# Shaping a helical minibinder for an ArsR-type protein

A proline sits near the start of one target helix, presenting a small nonpolar ring on a surface otherwise rich in arginine and lysine. It belongs to a bacterial HTH arsR-type domain-containing protein, which is paired here with a 72-residue minibinder. Nothing is measured in a lab: the structures are predicted, and a computed score decides each outcome.

Target sequence: MVSDPLLLYKALSEETRLKSLLLMQQQGELCVCDLMNALNLSQPKVSRHLAELRKHGLVLDDRRGKWVYYRINPHLEGWVQQILKITLEHNFSVIKKEVSAINSMSCSNDD

Starting binder: SPMEATVAFLRRRLAPALEQGAPAPDAFYDVIDELVAEFEMYSPAELEQIDAAYDIVWDEYERLLRERLARQ

Folding the sequences together gives this model.
């Protein structure tokens, strides 16, 4: 569980991790494939960054069959939750195109 | 190089999953999770090489899996 501000800000200081957290804050739960398509990144790259977020306790994962779903950890300390909320509220433009991409796509459950 | 060493490791570590016909997302989830503690030890340049290794082996894994399933 992240409680050290330095660790939090180190986790946030990378474009993929920042955008992933803001997308989850805005959209709620997301599949790995949603993030791949929205961020235009390969699955291993997205998965590596999501594993780093999970290690710090910022996100939780849920393996459902062949797909992994991610959400912001609802048990984060209040100040951490507020940082993510305020960041999104004032910086939505950072993920505007990615939100549009997610809203026009869906993950396949066939695999 | 870090890329070449990672490719060799991934090929060896993922071979059992390929034999079992596991989808790449499942097989790589476990391997990435095993390595996550080490990511903080690498420079950005080394992480780029590690990412490239993941991309190389991911594409290879999916091709080999398709070939294996086609023979069944």
């Amino acid at each position: 569980m992240v409680s050290d501000p330095l660790l939090l800000y180190k986790a946030l200081s990378e474009e993929t991790r920042l955008k992933s957290l803001l997308l989850m804050q805005q959209q709620g739960e997301l599949c790995v494939c949603d993030l791949m398509n929205a961020l235009n990144l390969s699955q291993p790259k997205v998965s590596r960054h999501l594993a780093e977020l999970r290690k710090h306790g910022l996100v939780l994962d849920d393996r459902r069959g062949k797909w992994v779903y991610y959400r912001i950890n609802p048990h984060l300390e209040g100040w951490v939750q507020q940082i993510l909320k305020i960041t999104l509220e004032h910086n939505f433009s950072v993920i505007k195109k990615e939100v549009s991409a997610i809203n026009s796509m869906s993950c396949s459950n066939d695999d | 190089s870090p890329m070449e060493a990672t490719v060799a490791f991934l090929r060896r570590r993922l071979a059992p999953a390929l034999e079992q016909g596991a989808p790449a997302p499942d097989a790589f989830y476990d391997v990435i999770d095993e390595l996550v503690a080490e990511f903080e030890m690498y420079s950005p340049a080394e992480l780029e090489q590690i990412d490239a290794a993941y991309d190389i082996v991911w594409d290879e894994y999916e091709r080999l899996l398709r070939e294996r399933l086609a023979r069944q």

The binder meets the target with its second and third helices. Each step makes one change to the reference, meaning the best design so far.

Step 1. W58Y changes a tryptophan in binder helix 3 that rests on the target's Gln43 and that proline, Pro44. The variant is far superior by the score and becomes the reference. Tyr58 keeps both partners, while binder Ile32 gains contact with target Pro44 and Arg48, and binder Pro25 with target Trp67. The smaller ring may let helix 2 settle closer.

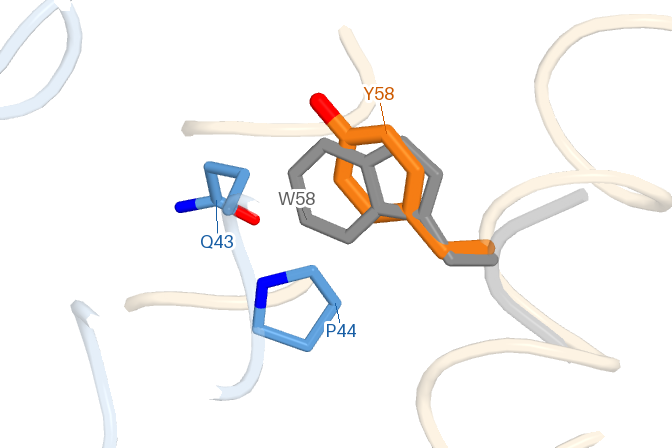
W58Y beside Gln43 and Pro44, with the old side chain in gray, the new one in orange and target residues in blue. Dashes in these pictures mark polar contacts in a single prediction; the text follows the consensus of the predictions, so the two can differ.

Step 2. A37D replaces a helix 2 alanine that only grazes target Lys55. The change is predicted to improve binding and is carried forward. Asp37 forms a salt bridge with that lysine, so the gain probably comes from placing a negative charge within reach of a positive one.

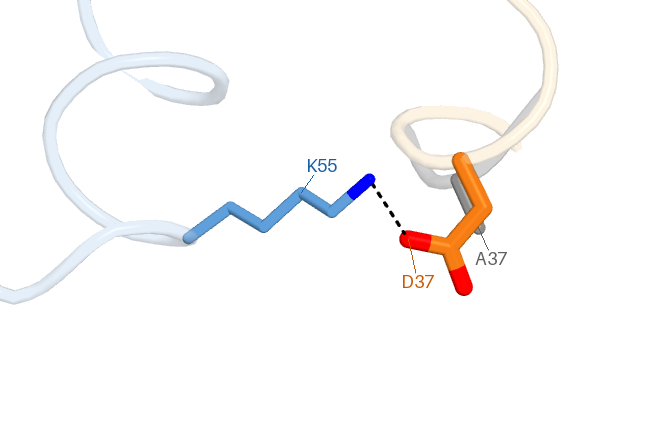
A37D with target Lys55.

Step 3. F28V alters a helix 2 phenylalanine lying against target Pro44. It underperforms in silico by a wide margin. Val28 still touches the proline, but binder Tyr29 loses its packing with target Asp61, and binder Glu40 its hydrogen bond to target His56. The large ring may help position the whole helix.

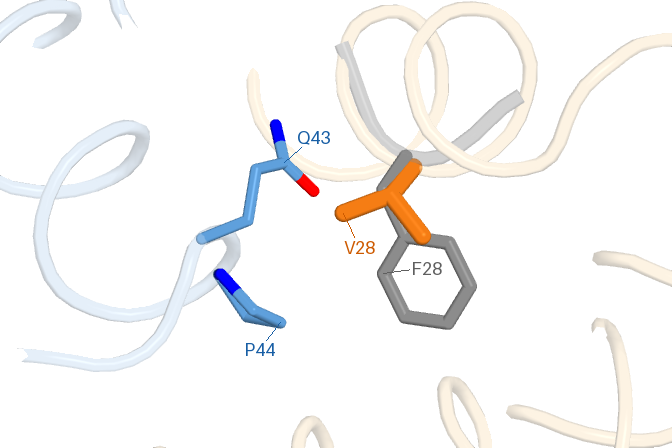
F28V near target Gln43 and Pro44.

Step 4. E40L replaces the helix 2 glutamate that pairs with target Lys55 and hydrogen-bonds to target His56. This variant is expected to be a much weaker binder. Leu40 finds no consistent partner, and its nonpolar side chain can supply neither interaction, which likely explains the drop.

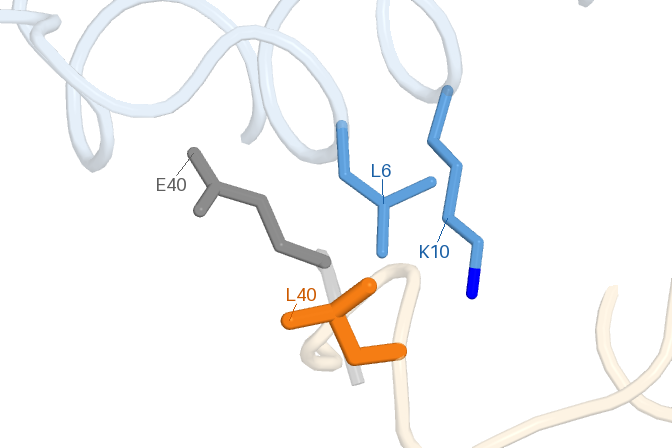
E40L with target Leu6 and Lys10, the old binder overlaid on the new pose.

Step 5. P25M changes a proline early in helix 2 that touches target Gln43 and Trp67. The result is about level by the score, and the reference keeps proline. Met25 retains both contacts and extends to the target's Val32 and Val68, while binder Asp26 loses a backbone hydrogen bond with target Arg63. Gains and losses may cancel.

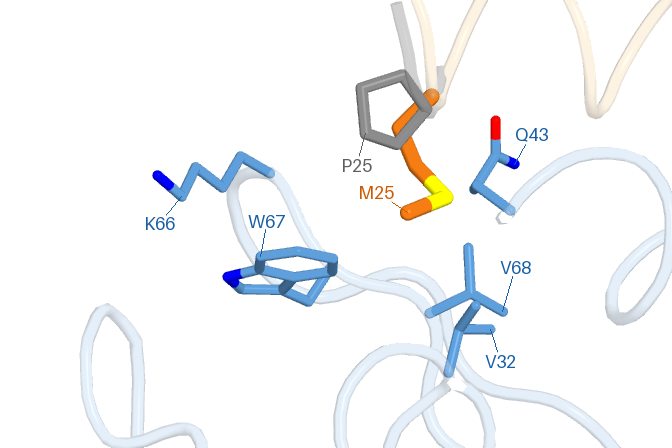
P25M among target Val32, Gln43, Lys66, Trp67 and Val68.

Step 6. I32V shortens a helix 2 isoleucine nestled against target Pro44, Ser47 and Arg48. It is predicted to impair binding greatly. Val32 reaches only Arg48, suggesting that a single carbon's worth of reach matters in this spot.

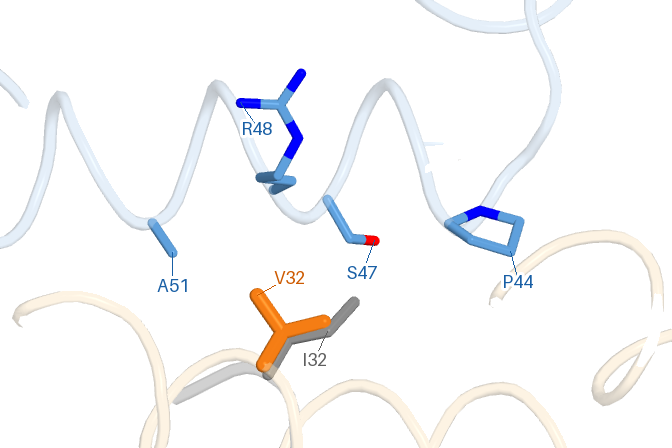
I32V facing target Pro44, Ser47, Arg48 and Ala51.

Step 7. I32E puts glutamate in place of the same isoleucine, next to target Pro44, Ser47 and Arg48. It is far inferior by the score, and the model cannot place the binder reliably. Despite the nearby arginine, burying a charge where a hydrocarbon fits is probably costly.

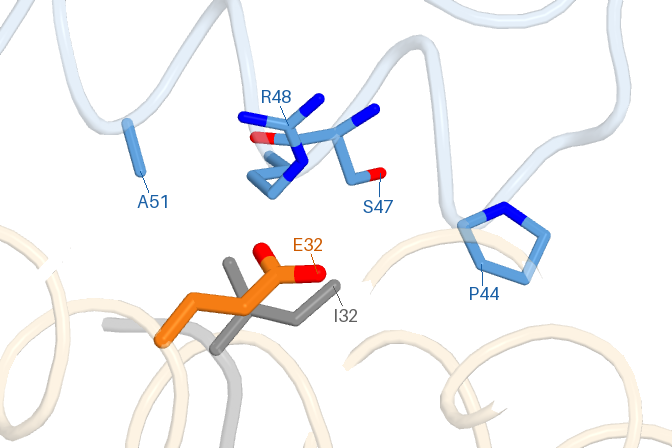
I32E facing target Pro44, Ser47, Arg48 and Ala51.

Step 8. Y29F removes the hydroxyl from a helix 2 tyrosine that lies across target Arg54, Asp61, Arg63 and Val68 and hydrogen-bonds to Asp61. The variant underperforms the reference in silico. Phe29 keeps the other partners but loses Asp61 entirely, which points to a useful role for the hydroxyl.

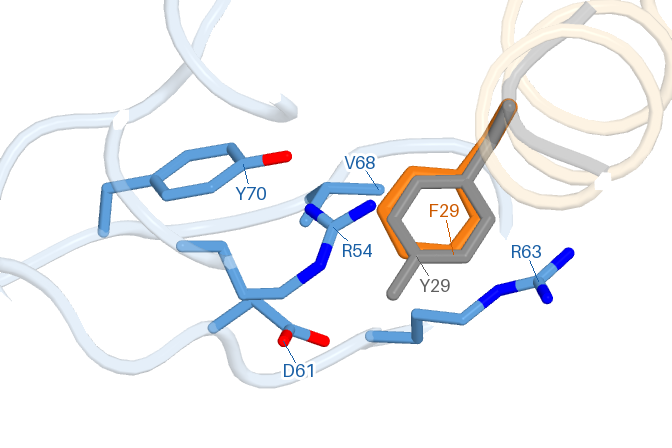
Y29F with target Arg54, Asp61, Arg63, Val68 and Tyr70.

Step 9. D51T changes a helix 3 aspartate that touches target Lys45 and forms a salt bridge with target Arg48. Predicted binding is severely impaired, and no dependable arrangement of the complex emerges. Neutral threonine presumably cannot stand in for an acid beside these basic residues.

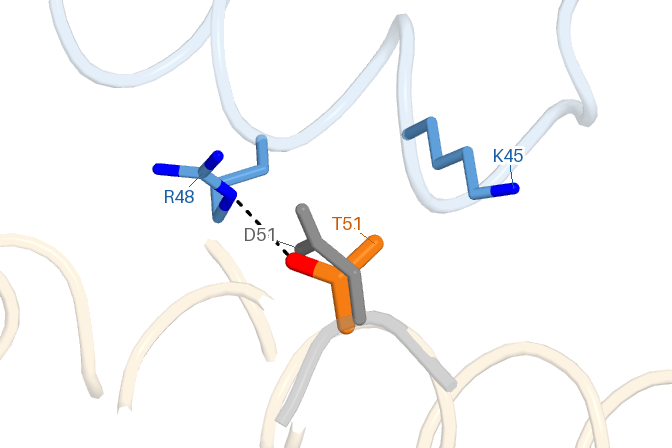
D51T beside target Lys45 and Arg48.

Step 10. L47F replaces a helix 3 leucine that just brushes target Arg48. A much weaker binder is expected, with its position on the target uncertain. So light a contact does not explain the result, though the larger ring might disturb the binder's own packing.

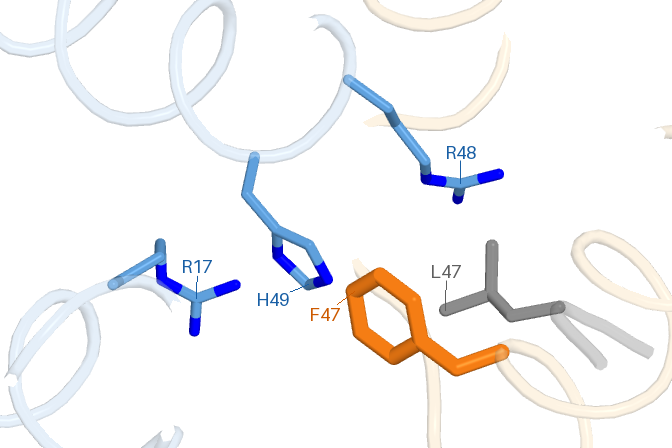
L47F near target Arg17, Arg48 and His49.

Step 11. P25H returns to the binder proline that meets target Gln43 and Trp67. It performs about the same in silico and is not adopted. His25 instead leans on target Lys66 and hydrogen-bonds to its backbone, while binder Asp26 again loses its backbone bond with target Arg63. As with methionine, this looks like an even trade.

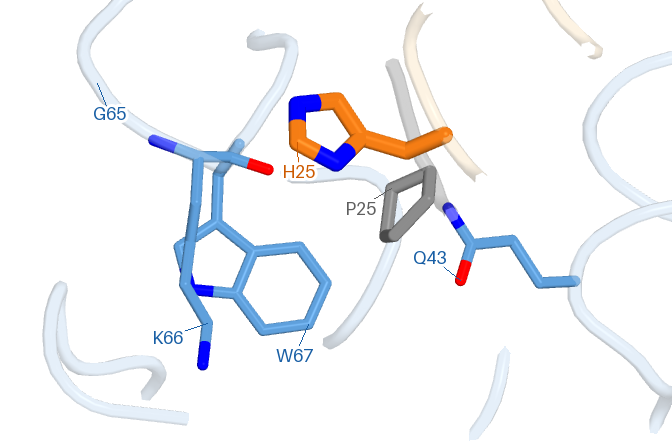
P25H with target Gln43, Gly65, Lys66 and Trp67.

Step 12. F28D swaps the helix 2 phenylalanine beside target Pro44 for aspartate. By the score it is greatly inferior, and the predicted placement is unreliable. Together with valine, this suggests that the position needs nonpolar bulk, however positive the surrounding target surface is.

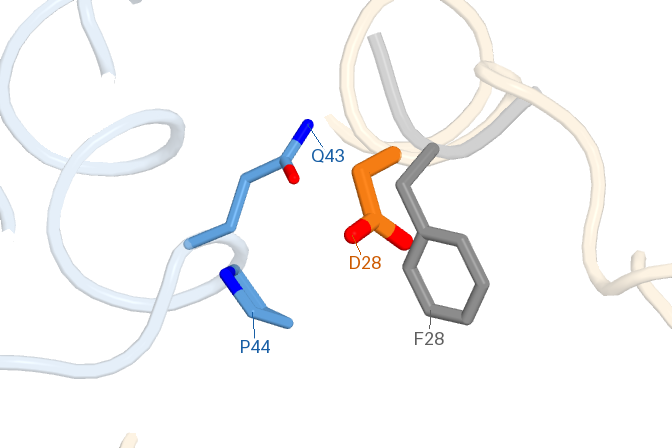
F28D near target Gln43 and Pro44.

Step 13. D37P replaces the aspartate from step 2, which pairs with target Lys55. It underperforms heavily in silico. Pro37 only skims target Glu52 and Lys55. Binder Glu38 takes over the salt bridge, but binder Pro25, Asp26 and Tyr29 each lose a contact. Proline lacks the backbone hydrogen needed in mid-helix, so it probably distorts helix 2 as well as removing a charge.

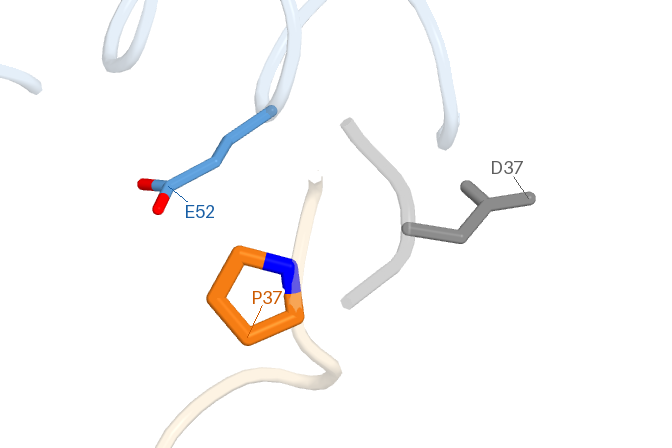
D37P with target Glu52, the old binder overlaid on the new pose.

Step 14. F39Y adds a hydroxyl to the helix 2 phenylalanine resting on target Arg48 and Glu52. Predicted binding is essentially unchanged, so phenylalanine stays. Tyr39 has the same partners, implying that the shared ring does the work.

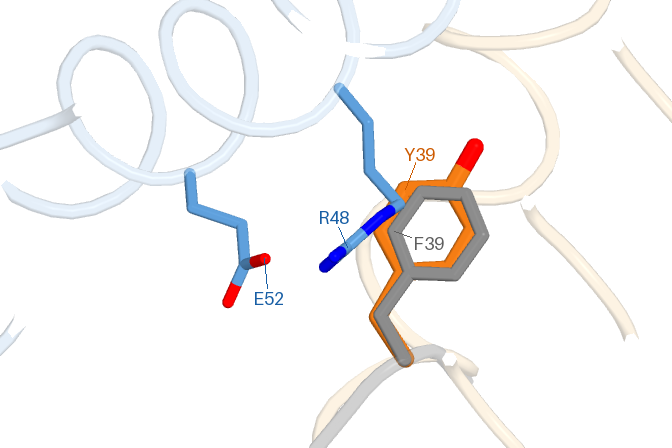
F39Y against target Arg48 and Glu52.

Step 15. Y29W revisits the binder tyrosine that spans target Arg54, Asp61, Arg63 and Val68. The variant is expected to be a far weaker binder. Trp29 holds only Arg63 and Val68, and binder Asp26 loses its backbone bond with target Arg63. Like phenylalanine, tryptophan misses Asp61, and its broader ring seems to fit less well besides.

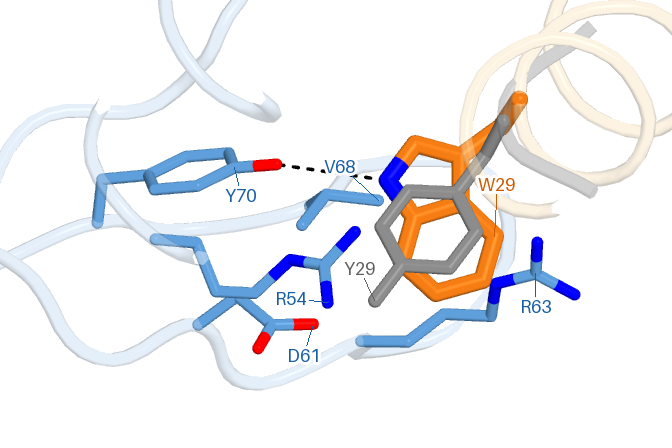
Y29W with target Arg54, Asp61, Arg63, Val68 and Tyr70.

Step 16. Y54F removes the hydroxyl from a helix 3 tyrosine lying on target Pro44. It outperforms the reference in silico and takes its place. Phe54 keeps the proline contact, although binder Glu40 loses its hydrogen bond to target His56. The contacts do not account for the gain; a less polar ring may simply suit this patch.

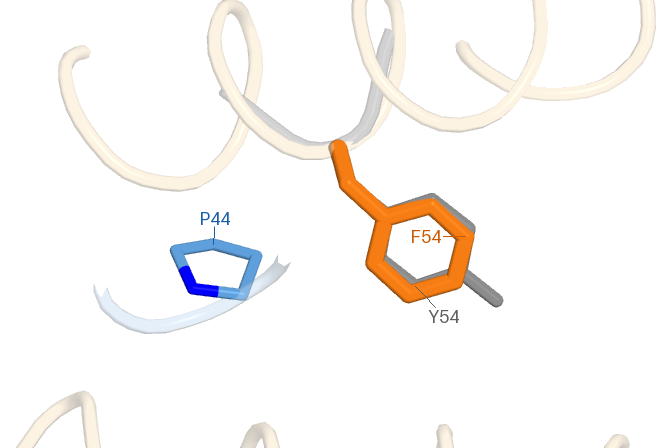
Y54F against target Pro44.

Step 17. F54W changes that new phenylalanine, still against target Pro44, to tryptophan. It is inferior by the score. Trp54 stays on the proline and binder Phe28 and Glu40 gain contacts, but binder Phe39 loses target Glu52. Since both tyrosine and tryptophan trail phenylalanine, a compact, wholly nonpolar ring appears to fit best.

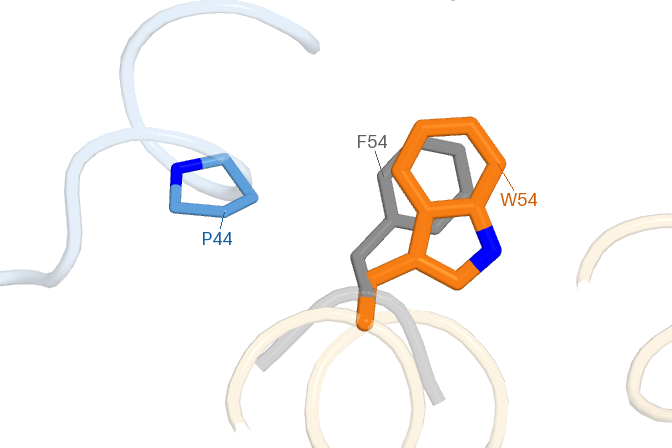
F54W against target Pro44.

The best design overall is the reference from step 16. It carries W58Y, A37D and Y54F, is far superior to the start by the score, and has a confidently predicted interface.

Final binder: SPMEATVAFLRRRLAPALEQGAPAPDAFYDVIDELVDEFEMYSPAELEQIDAAFDIVYDEYERLLRERLARQ

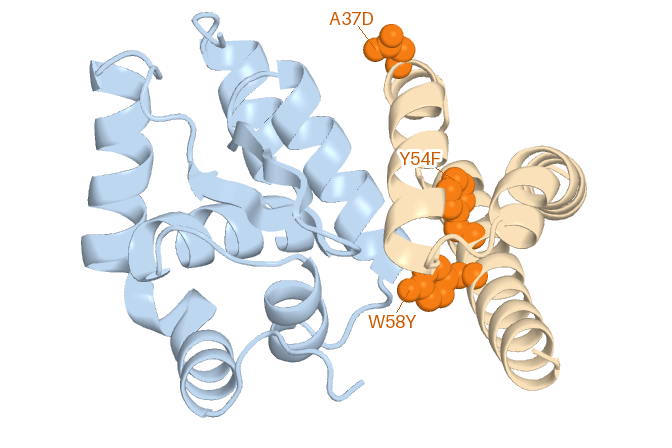
The whole final complex, with the target in pale blue, the binder in pale orange and side chains that differ from the start as orange spheres.

For this target, the predictions favor closely fitted nonpolar and aromatic side chains around its Pro44: on the binder, phenylalanine at 28 and 54, isoleucine at 32 and tyrosine at 58. They also favor tyrosine at binder position 29, where the ring lies against the target's strands and the hydroxyl reaches its Asp61. Around these contacts they favor acids facing basic residues, with binder Asp37 and Glu40 on target Lys55, and binder Asp51 on target Arg48. Binder Asp26, Asp30 and Asp33 also pair with target arginines, though no step tests them.

Binder position 25 tolerates methionine or histidine, and 39 accepts tyrosine. The predictions argue against smaller or acidic side chains at 28 and 32, tryptophan at 29, 54 and 58, phenylalanine in place of Leu47, proline in the middle of helix 2, and removing the acids at 40 and 51.